Engineer: How does a small protein grip a site where exposed strands and loops mix hydrophobic, polar and charged side chains? The target is a bacterial SRPBCC family protein, and the design is a 93-residue minibinder.

Target sequence: MAKSYYSTVFEQSAEQVWAVIRDFNSYPVWFEGVSESHIKDGKAGDAVGAIRDVRLGETDVHHIQRLLAHSDIERAYTYEFCEPFPYPTRNCQMTLCVTPIIDGKRAFVEWWVTFDCEPAEYEHWTHYFAHNVYAKGLESLRSYLESKYPSEQK

Starting binder: VSAALLRLAQLAGRRAARLAREEKGIPDAFFGPPFAFVEKPDGKLRVINENEKSKATYTTELEQVSGTEYHLTAFDPEGNELATGTVDADDDD

Predicted complex (target, then binder):
């Protein structure tokens, strides 16, 4: 089992960051490259068991994902891929987590996955998730948050 | 942030960078200056160093073991352990 991880610091508060990302259906709002997201069967974006259908760009590529855990107290949620799996990886469990920095002004955001794959491919997928998905996604979130909650005097 | 916490962050972040260089050959420039703490729900304190160019973070977990002494574990931006050691908040550096 491997882990792929990325983290960064935002100039906005943990409450401000979490308010944006806590909704499992919020990718099109902040994640550049995701054009649509629809939760099946009318479930809420914080309901465990919700299944989102995420469309990438203006393509026919969709990722189907299930919410496994959601906590407003811990500012975290965990999800998994459903079939058809988008990558040749197995047992993917992904977590987004927001933690306040002690100064009370900024937020530390972590995004990671635990997974299995062909042993020869561990380094490829570890790098891919951290850099091509999580780092890019969090930089796109940074741009969105700066427009919505401009940081004071940078 | 209190002066005491800032001092602990600077000591811990510099110690982590030194240990990572000695054990793994990581250049000091990859570790930016230590600049932040978080307190996770597990009660552990983390010192964050951020690479100025990439915005990637190196993190150091601190666990108080007695008085002013802390055990540290340093991680790279991908969450791999780089080094372990200790830091004492009373050290002059």
């Amino acid at each position: 089992m491997a882990k792929s991880y990325y983290s960064t610091v935002f100039e906005q508060s943990a409450e401000q960051v979490w308010a944006v990302i806590r909704d499992f259906n919020s990718y099109p709002v902040w994640f550049e490259g995701v054009s649509e997201s629809h939760i099946k069967d009318g479930k809420a974006g914080d309901a465990v068991g919700a299944i989102r259908d995420v469309r990438l760009g203006e393509t026919d590529v969709h990722h189907i994902q299930r919410l496994l855990a959601h906590s407003d107290i811990e500012r975290a949620y965990t999800y998994e891929f459903c079939e058809p799996f988008p990558y040749p990886t197995r047992n993917c469990q992904m977590t987004l987590c927001v933690t306040p920095i002690i100064d009370g002004k900024r937020a530390f955001v972590e995004w990671w996955v635990t997974f299995d794959c062909e042993p020869a491919e561990y380094e490829h997928w570890t790098h891919y998730f951290a850099h091509n998905v999580y780092a890019k996604g969090l930089e796109s979130l940074r741009s969105y948050l700066e427009s919505k909650y401009p940081s004071e005097q940078k | 942030v209190s002066a005491a916490l800032l001092r602990l962050a600077q000591l811990a972040g510099r110690r982590a960078a030194r240990l990572a260089r000695e054990e793994k050959g990581i250049p000091d420039a990859f570790f930016g200056p230590p600049f932040a703490f978080v307190e996770k729900p597990d009660g552990k304190l983390r010192v964050i160093n951020e690479n100025e160019k990439s915005k990637a973070t190196y993190t150091t977990e601190l666990e108080q073991v007695s008085g002013t002494e802390y055990h540290l574990t340093a991680f790279d931006p991908e969450g791999n352990e780089l080094a372990t050691g200790t830091v004492d908040a009373d050290d002059d550096d």

Analyst: It has to make up for the water it displaces from each of those groups. Every gain, loss or neutral effect here is a computational estimate, as is every structure, and none is measured. Each variant is compared with the baseline, the best design so far.

Engineer: What does the binder mutation Val38Ile do?

Analyst: Val38, on the binder's first strand, rests against target Thr99, Ile101 and Phe108. Predicted affinity is about the same, so valine stays. Isoleucine meets the same partners, and its extra carbon apparently adds little.

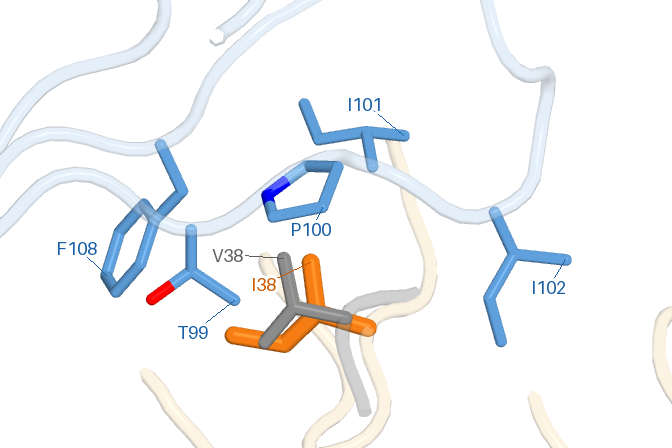
Val38Ile near target Thr99, Ile101 and Phe108, with the old side chain gray, the new one orange and target residues blue. The close-ups each come from a single predicted structure, whose polar contacts are dashed; a bond that most other predictions lack is treated as absent in the text.

Engineer: What about Val38Pro, Lys40Thr and Ser54Ala together?

Analyst: Along the strand from Val38, Lys40 forms a salt bridge with target Glu110, while loop residue Ser54 has no stable contact. Predicted affinity decreases. None of the new residues holds a contact, the binder shifts, and its Phe37 loses a backbone hydrogen bond to target Ile102. Proline may distort the strand, but its effect is not isolated.

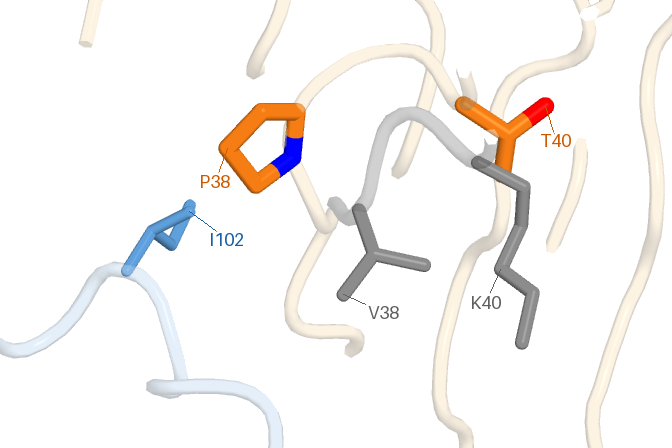
Val38Pro and Lys40Thr with target Ile102, the old binder overlaid on the new pose.

Engineer: And Lys55Leu?

Analyst: Lys55, on the third strand, hydrogen-bonds through its backbone to target Thr8. Predicted affinity holds level, and the baseline stands. The leucine backbone bonds to target Tyr6 instead, suggesting that the lysine side chain is dispensable.

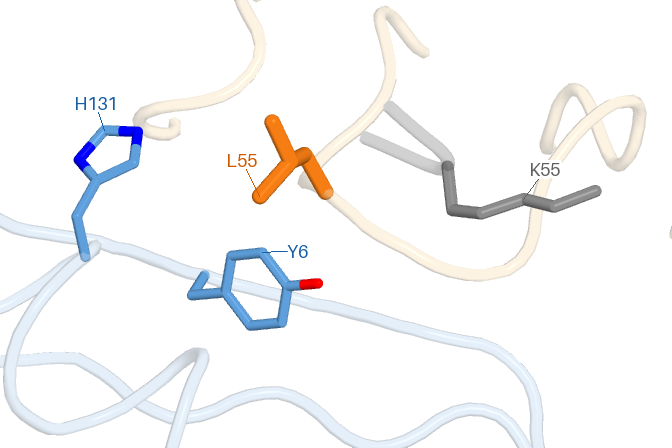
Lys55Leu with target Tyr6 and His131, the old binder overlaid on the new pose.

Engineer: How does Lys40Gln fare?

Analyst: It replaces the lysine paired with target Glu110. Predicted affinity hardly moves, so lysine remains. Glutamine only grazes target Thr99. The lost salt bridge seems to contribute little, perhaps because water competes for both charges.

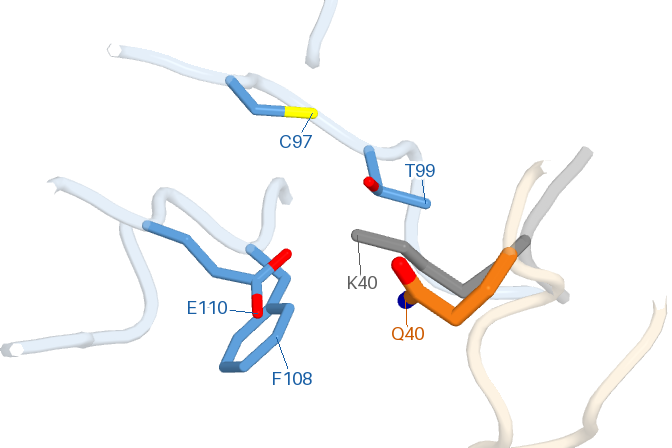
Lys40Gln with target Thr99, Phe108 and Glu110.

Engineer: What happens with Ile48Arg?

Analyst: Ile48, on the second strand, lies against target Val9 and Phe108. The variant is predicted to bind far more weakly. No reliable pose emerges, plausibly because burying a long, charged side chain on this hydrophobic patch is costly.

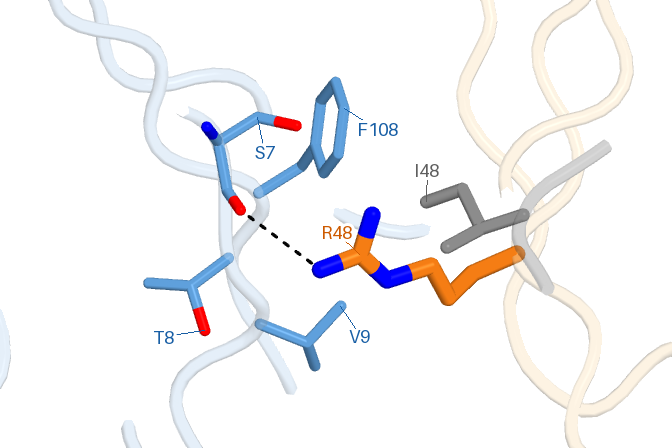
Ile48Arg with target Ser7, Thr8, Val9 and Phe108.

Engineer: And the combination of Val38Ala, Thr57Leu and Glu78Ser?

Analyst: Val38 touches target Thr99, Ile101 and Phe108. Thr57, on the third strand, hydrogen-bonds to target Ser7 and leans on Thr8, while loop residue Glu78 brushes target Tyr5, His127 and His131. Predicted affinity increases, and all three mutations enter the baseline.

Ala38 still meets target Thr99 and Ile101, Leu57 keeps target Thr8 without the hydrogen bonds, and Ser78 grazes target Tyr5. Leucine may be easier to bury than threonine, or alanine may let the strand settle, but no single mutation can take the credit.

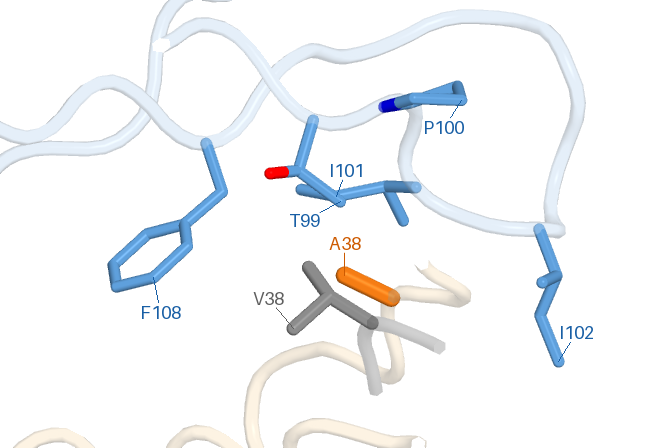
Val38Ala with target Thr99, Ile101 and Phe108.

Engineer: What about Asn49Leu?

Analyst: Asn49 sits on the second strand without a lasting target contact. Predicted affinity is essentially unchanged, and asparagine stays. Leucine finds no partner either, which probably explains the indifference.

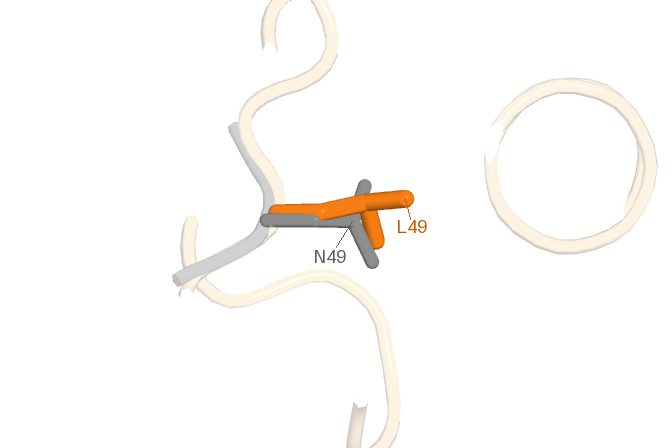
Asn49Leu, with no target residue near enough to draw.

Engineer: How does Ile48Tyr compare?

Analyst: In this baseline, Ile48 rests on target Phe108. Predicted affinity decreases sharply. The binder cannot be placed with confidence, so the reason is uncertain, but the ring and its hydroxyl may not fit the space.

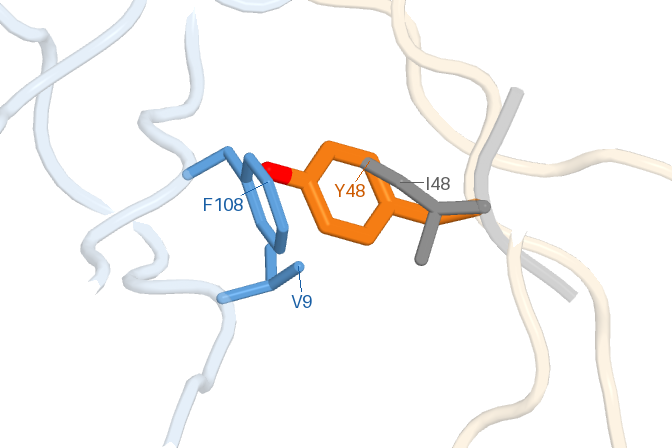
Ile48Tyr with target Val9 and Phe108, the variant overlaid on the earlier pose.

Engineer: What does Ala38Glu do?

Analyst: Ala38 sits against target Thr99 and Ile101. With glutamate, the design is predicted to bind more weakly. Glu38 gains a salt bridge to target Arg75, but the binder shifts, and the backbone bond to target Ile102 passes from binder Phe37 to Phe35. The new charge pair seemingly cannot repay the disturbed fit.

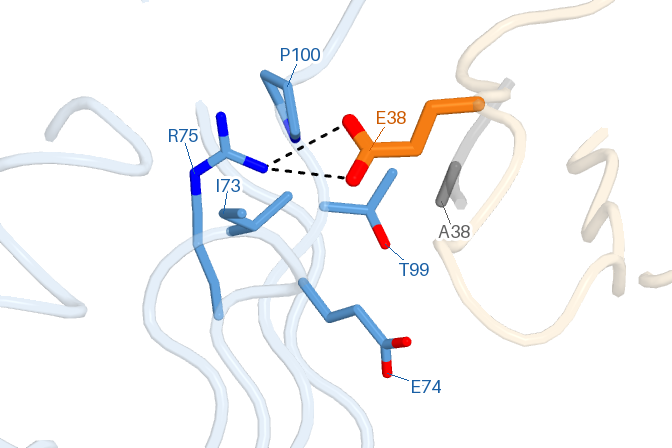
Ala38Glu with target Arg75 and Thr99, the old binder overlaid on the new pose.

Engineer: And Ile48Ser?

Analyst: This again replaces the isoleucine on target Phe108. A large decrease in predicted affinity follows, with no dependable pose. Serine is small, so crowding cannot explain every loss here. The position likely needs a nonpolar side chain of the appropriate shape.

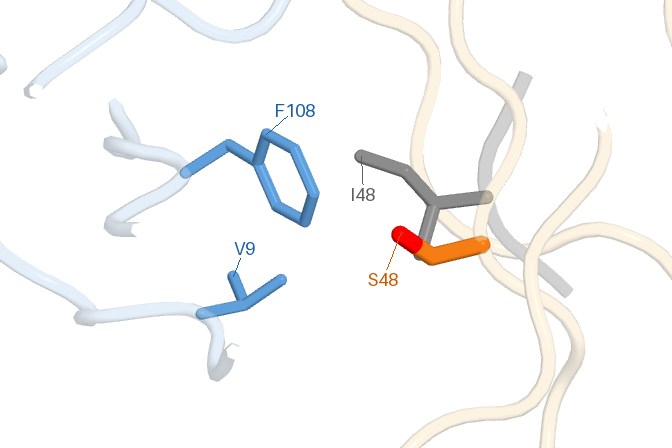
Ile48Ser with target Val9 and Phe108.

Engineer: What comes of Thr59Trp?

Analyst: Thr59, on the third strand, only skims target Phe108. Predicted affinity decreases. Tryptophan reaches target Tyr5, but binder Val1 loses target Ile102 and binder Phe35 loses target Val9. Accommodating the ring may loosen packing elsewhere.

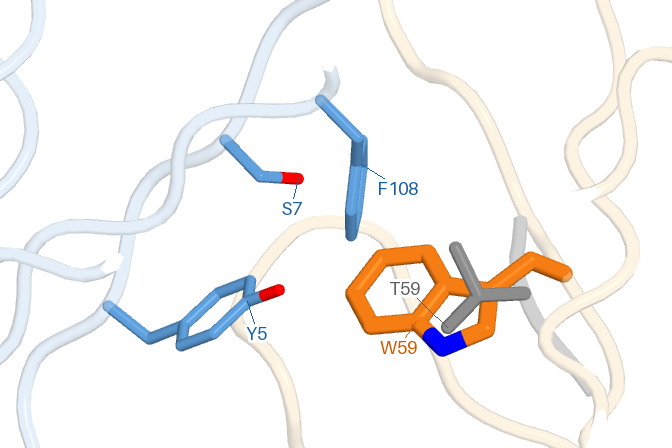
Thr59Trp with target Tyr5, Ser7 and Phe108.

Engineer: How about Phe35Tyr, Pro41Val and Arg46Ala together?

Analyst: Phe35, on the first strand, touches target Val9 and bonds through its backbone to target Arg106. Loop residue Pro41 meets target Glu74, and second-strand Arg46 lies on target Phe108 while pairing with target Glu110. The variant is predicted to bind much more weakly and has no trustworthy pose. Any of the three mutations could be responsible.

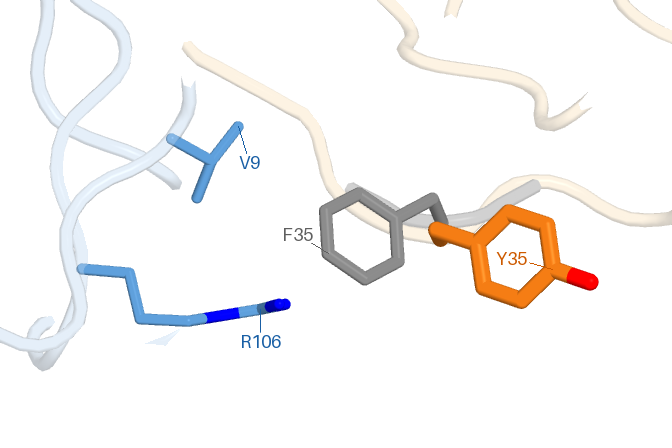
Phe35Tyr with target Val9 and Arg106, the variant overlaid on the earlier pose.

Engineer: And Thr59Lys?

Analyst: It replaces the threonine lightly touching target Phe108, and predicted affinity decreases steeply. Lysine contacts target Tyr5 and Phe108, yet binder Val1 and Phe35 lose the same packing as with tryptophan. Both replacements may be too large, with lysine also paying to bury part of its charge.

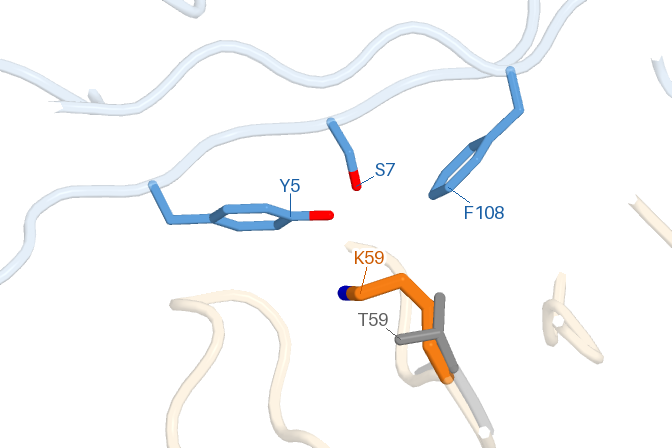
Thr59Lys with target Tyr5, Ser7 and Phe108.

Engineer: What about Ala38Gln?

Analyst: Alanine's partners are still target Thr99 and Ile101. This variant is predicted to bind far more weakly. Glutamine just brushes target Cys97 and Thr99, and the binder shifts, again breaking its Phe37 backbone bond to target Ile102. Since glutamine is neutral and isoleucine is tolerated earlier, length and polarity look more troublesome than charge alone.

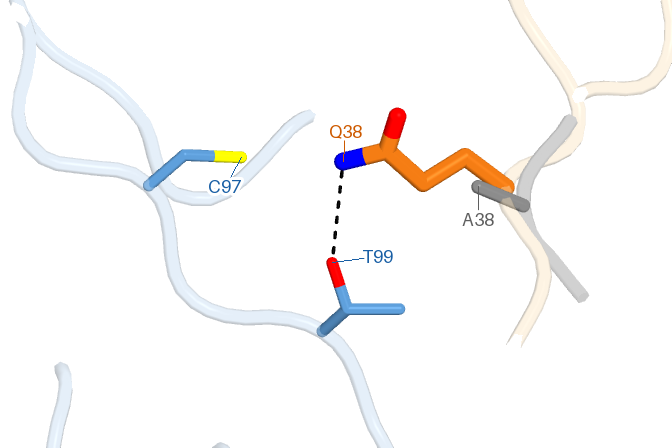
Ala38Gln with target Cys97 and Thr99, the old binder overlaid on the new pose.

Engineer: What does Pro27Glu do?

Analyst: Pro27 lies in a binder loop with no persistent target contact. Predicted affinity increases, and Glu27 joins the baseline. It has no steady partner either, so the contacts do not explain the gain.

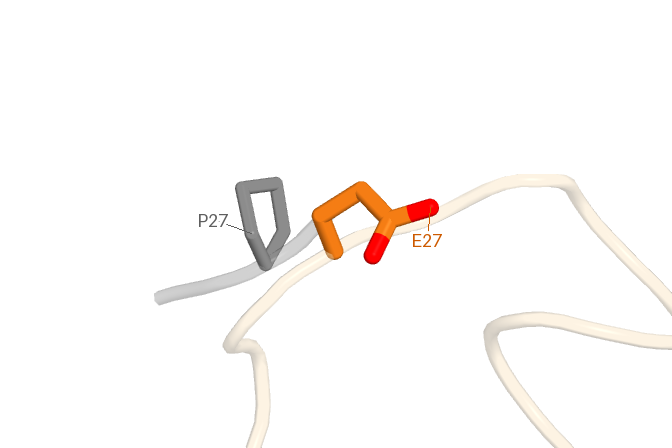
Pro27Glu, with no target residue near enough to draw.

Engineer: And Phe37Ile?

Analyst: Phe37, on the first strand, lies against target Ile102, and their backbones share a hydrogen bond. The variant is predicted to bind far more tightly and becomes the baseline. Ile37 keeps both interactions, and Leu5 on the binder's first helix now reaches target Ile102 too. The smaller side chain may let the helix close in.

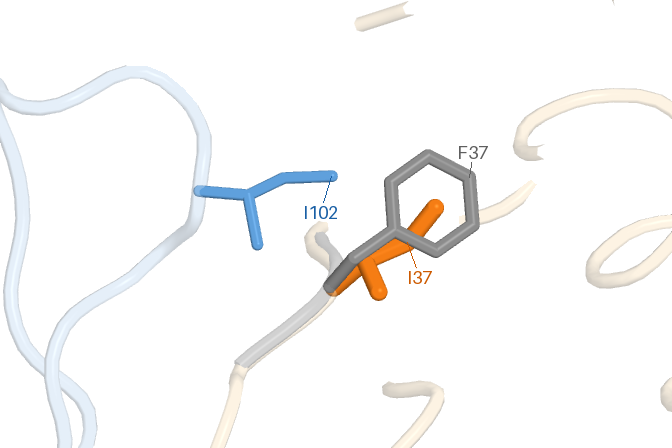
Phe37Ile with target Ile102.

Engineer: How does Ile37Trp fare?

Analyst: Ile37 holds target Ile102 by both packing and a backbone bond. Predicted affinity decreases greatly, so isoleucine stays. Tryptophan preserves both interactions, but binder Val1 and Leu5 lose target Ile102, and binder Phe35 loses target Val9. Its bulk probably pushes these neighbors away.

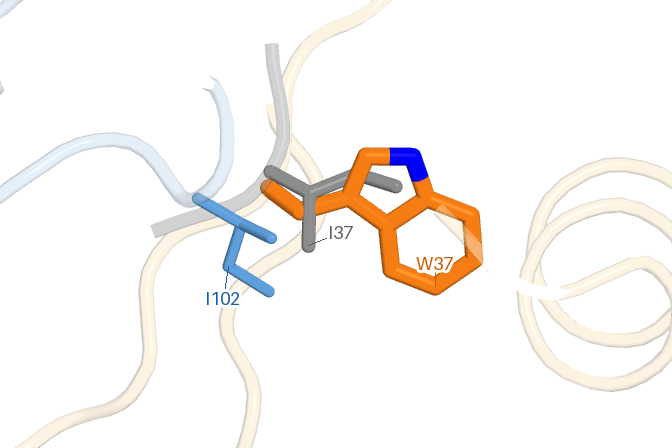
Ile37Trp with target Ile102.

Engineer: Which design ranks best overall?

Analyst: The one carrying Pro27Glu, Phe37Ile, Val38Ala, Thr57Leu and Glu78Ser. It is predicted to bind far more tightly than the start, with a confidently modelled interface.

Its sequence: VSAALLRLAQLAGRRAARLAREEKGIEDAFFGPPFAIAEKPDGKLRVINENEKSKALYTTELEQVSGTEYHLTAFDPSGNELATGTVDADDDD

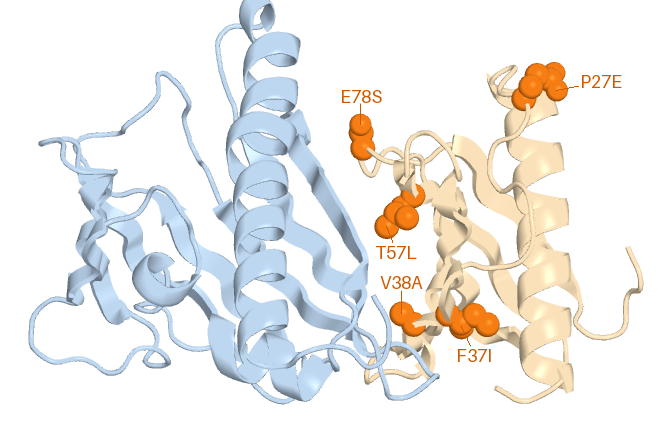
The final complex, with the target pale blue, the binder pale orange and side chains that differ from the start as orange spheres.

Engineer: So what does this target want from a binder?

Analyst: The predictions favor a strand whose backbone pairs with target Ile102 and Pro100, here through binder Ile37 and Glu39, surrounded by compact nonpolar packing. At position 37 they prefer isoleucine to the aromatics tried, with binder Val1 and Leu5 also gathered on target Ile102. They favor Ile48 against target Val9 and Phe108 over arginine, tyrosine or serine, a short nonpolar residue at 38, and threonine at 59.

Binder Phe35, Pro41 and Arg46 look worth keeping as a group. Leu57 and Ser78 are supported only alongside Ala38, and Glu27 helps for unclear reasons. The predictions disfavor long polar side chains at 38 and large ones at 37 or 59, even when these bring a new contact or salt bridge.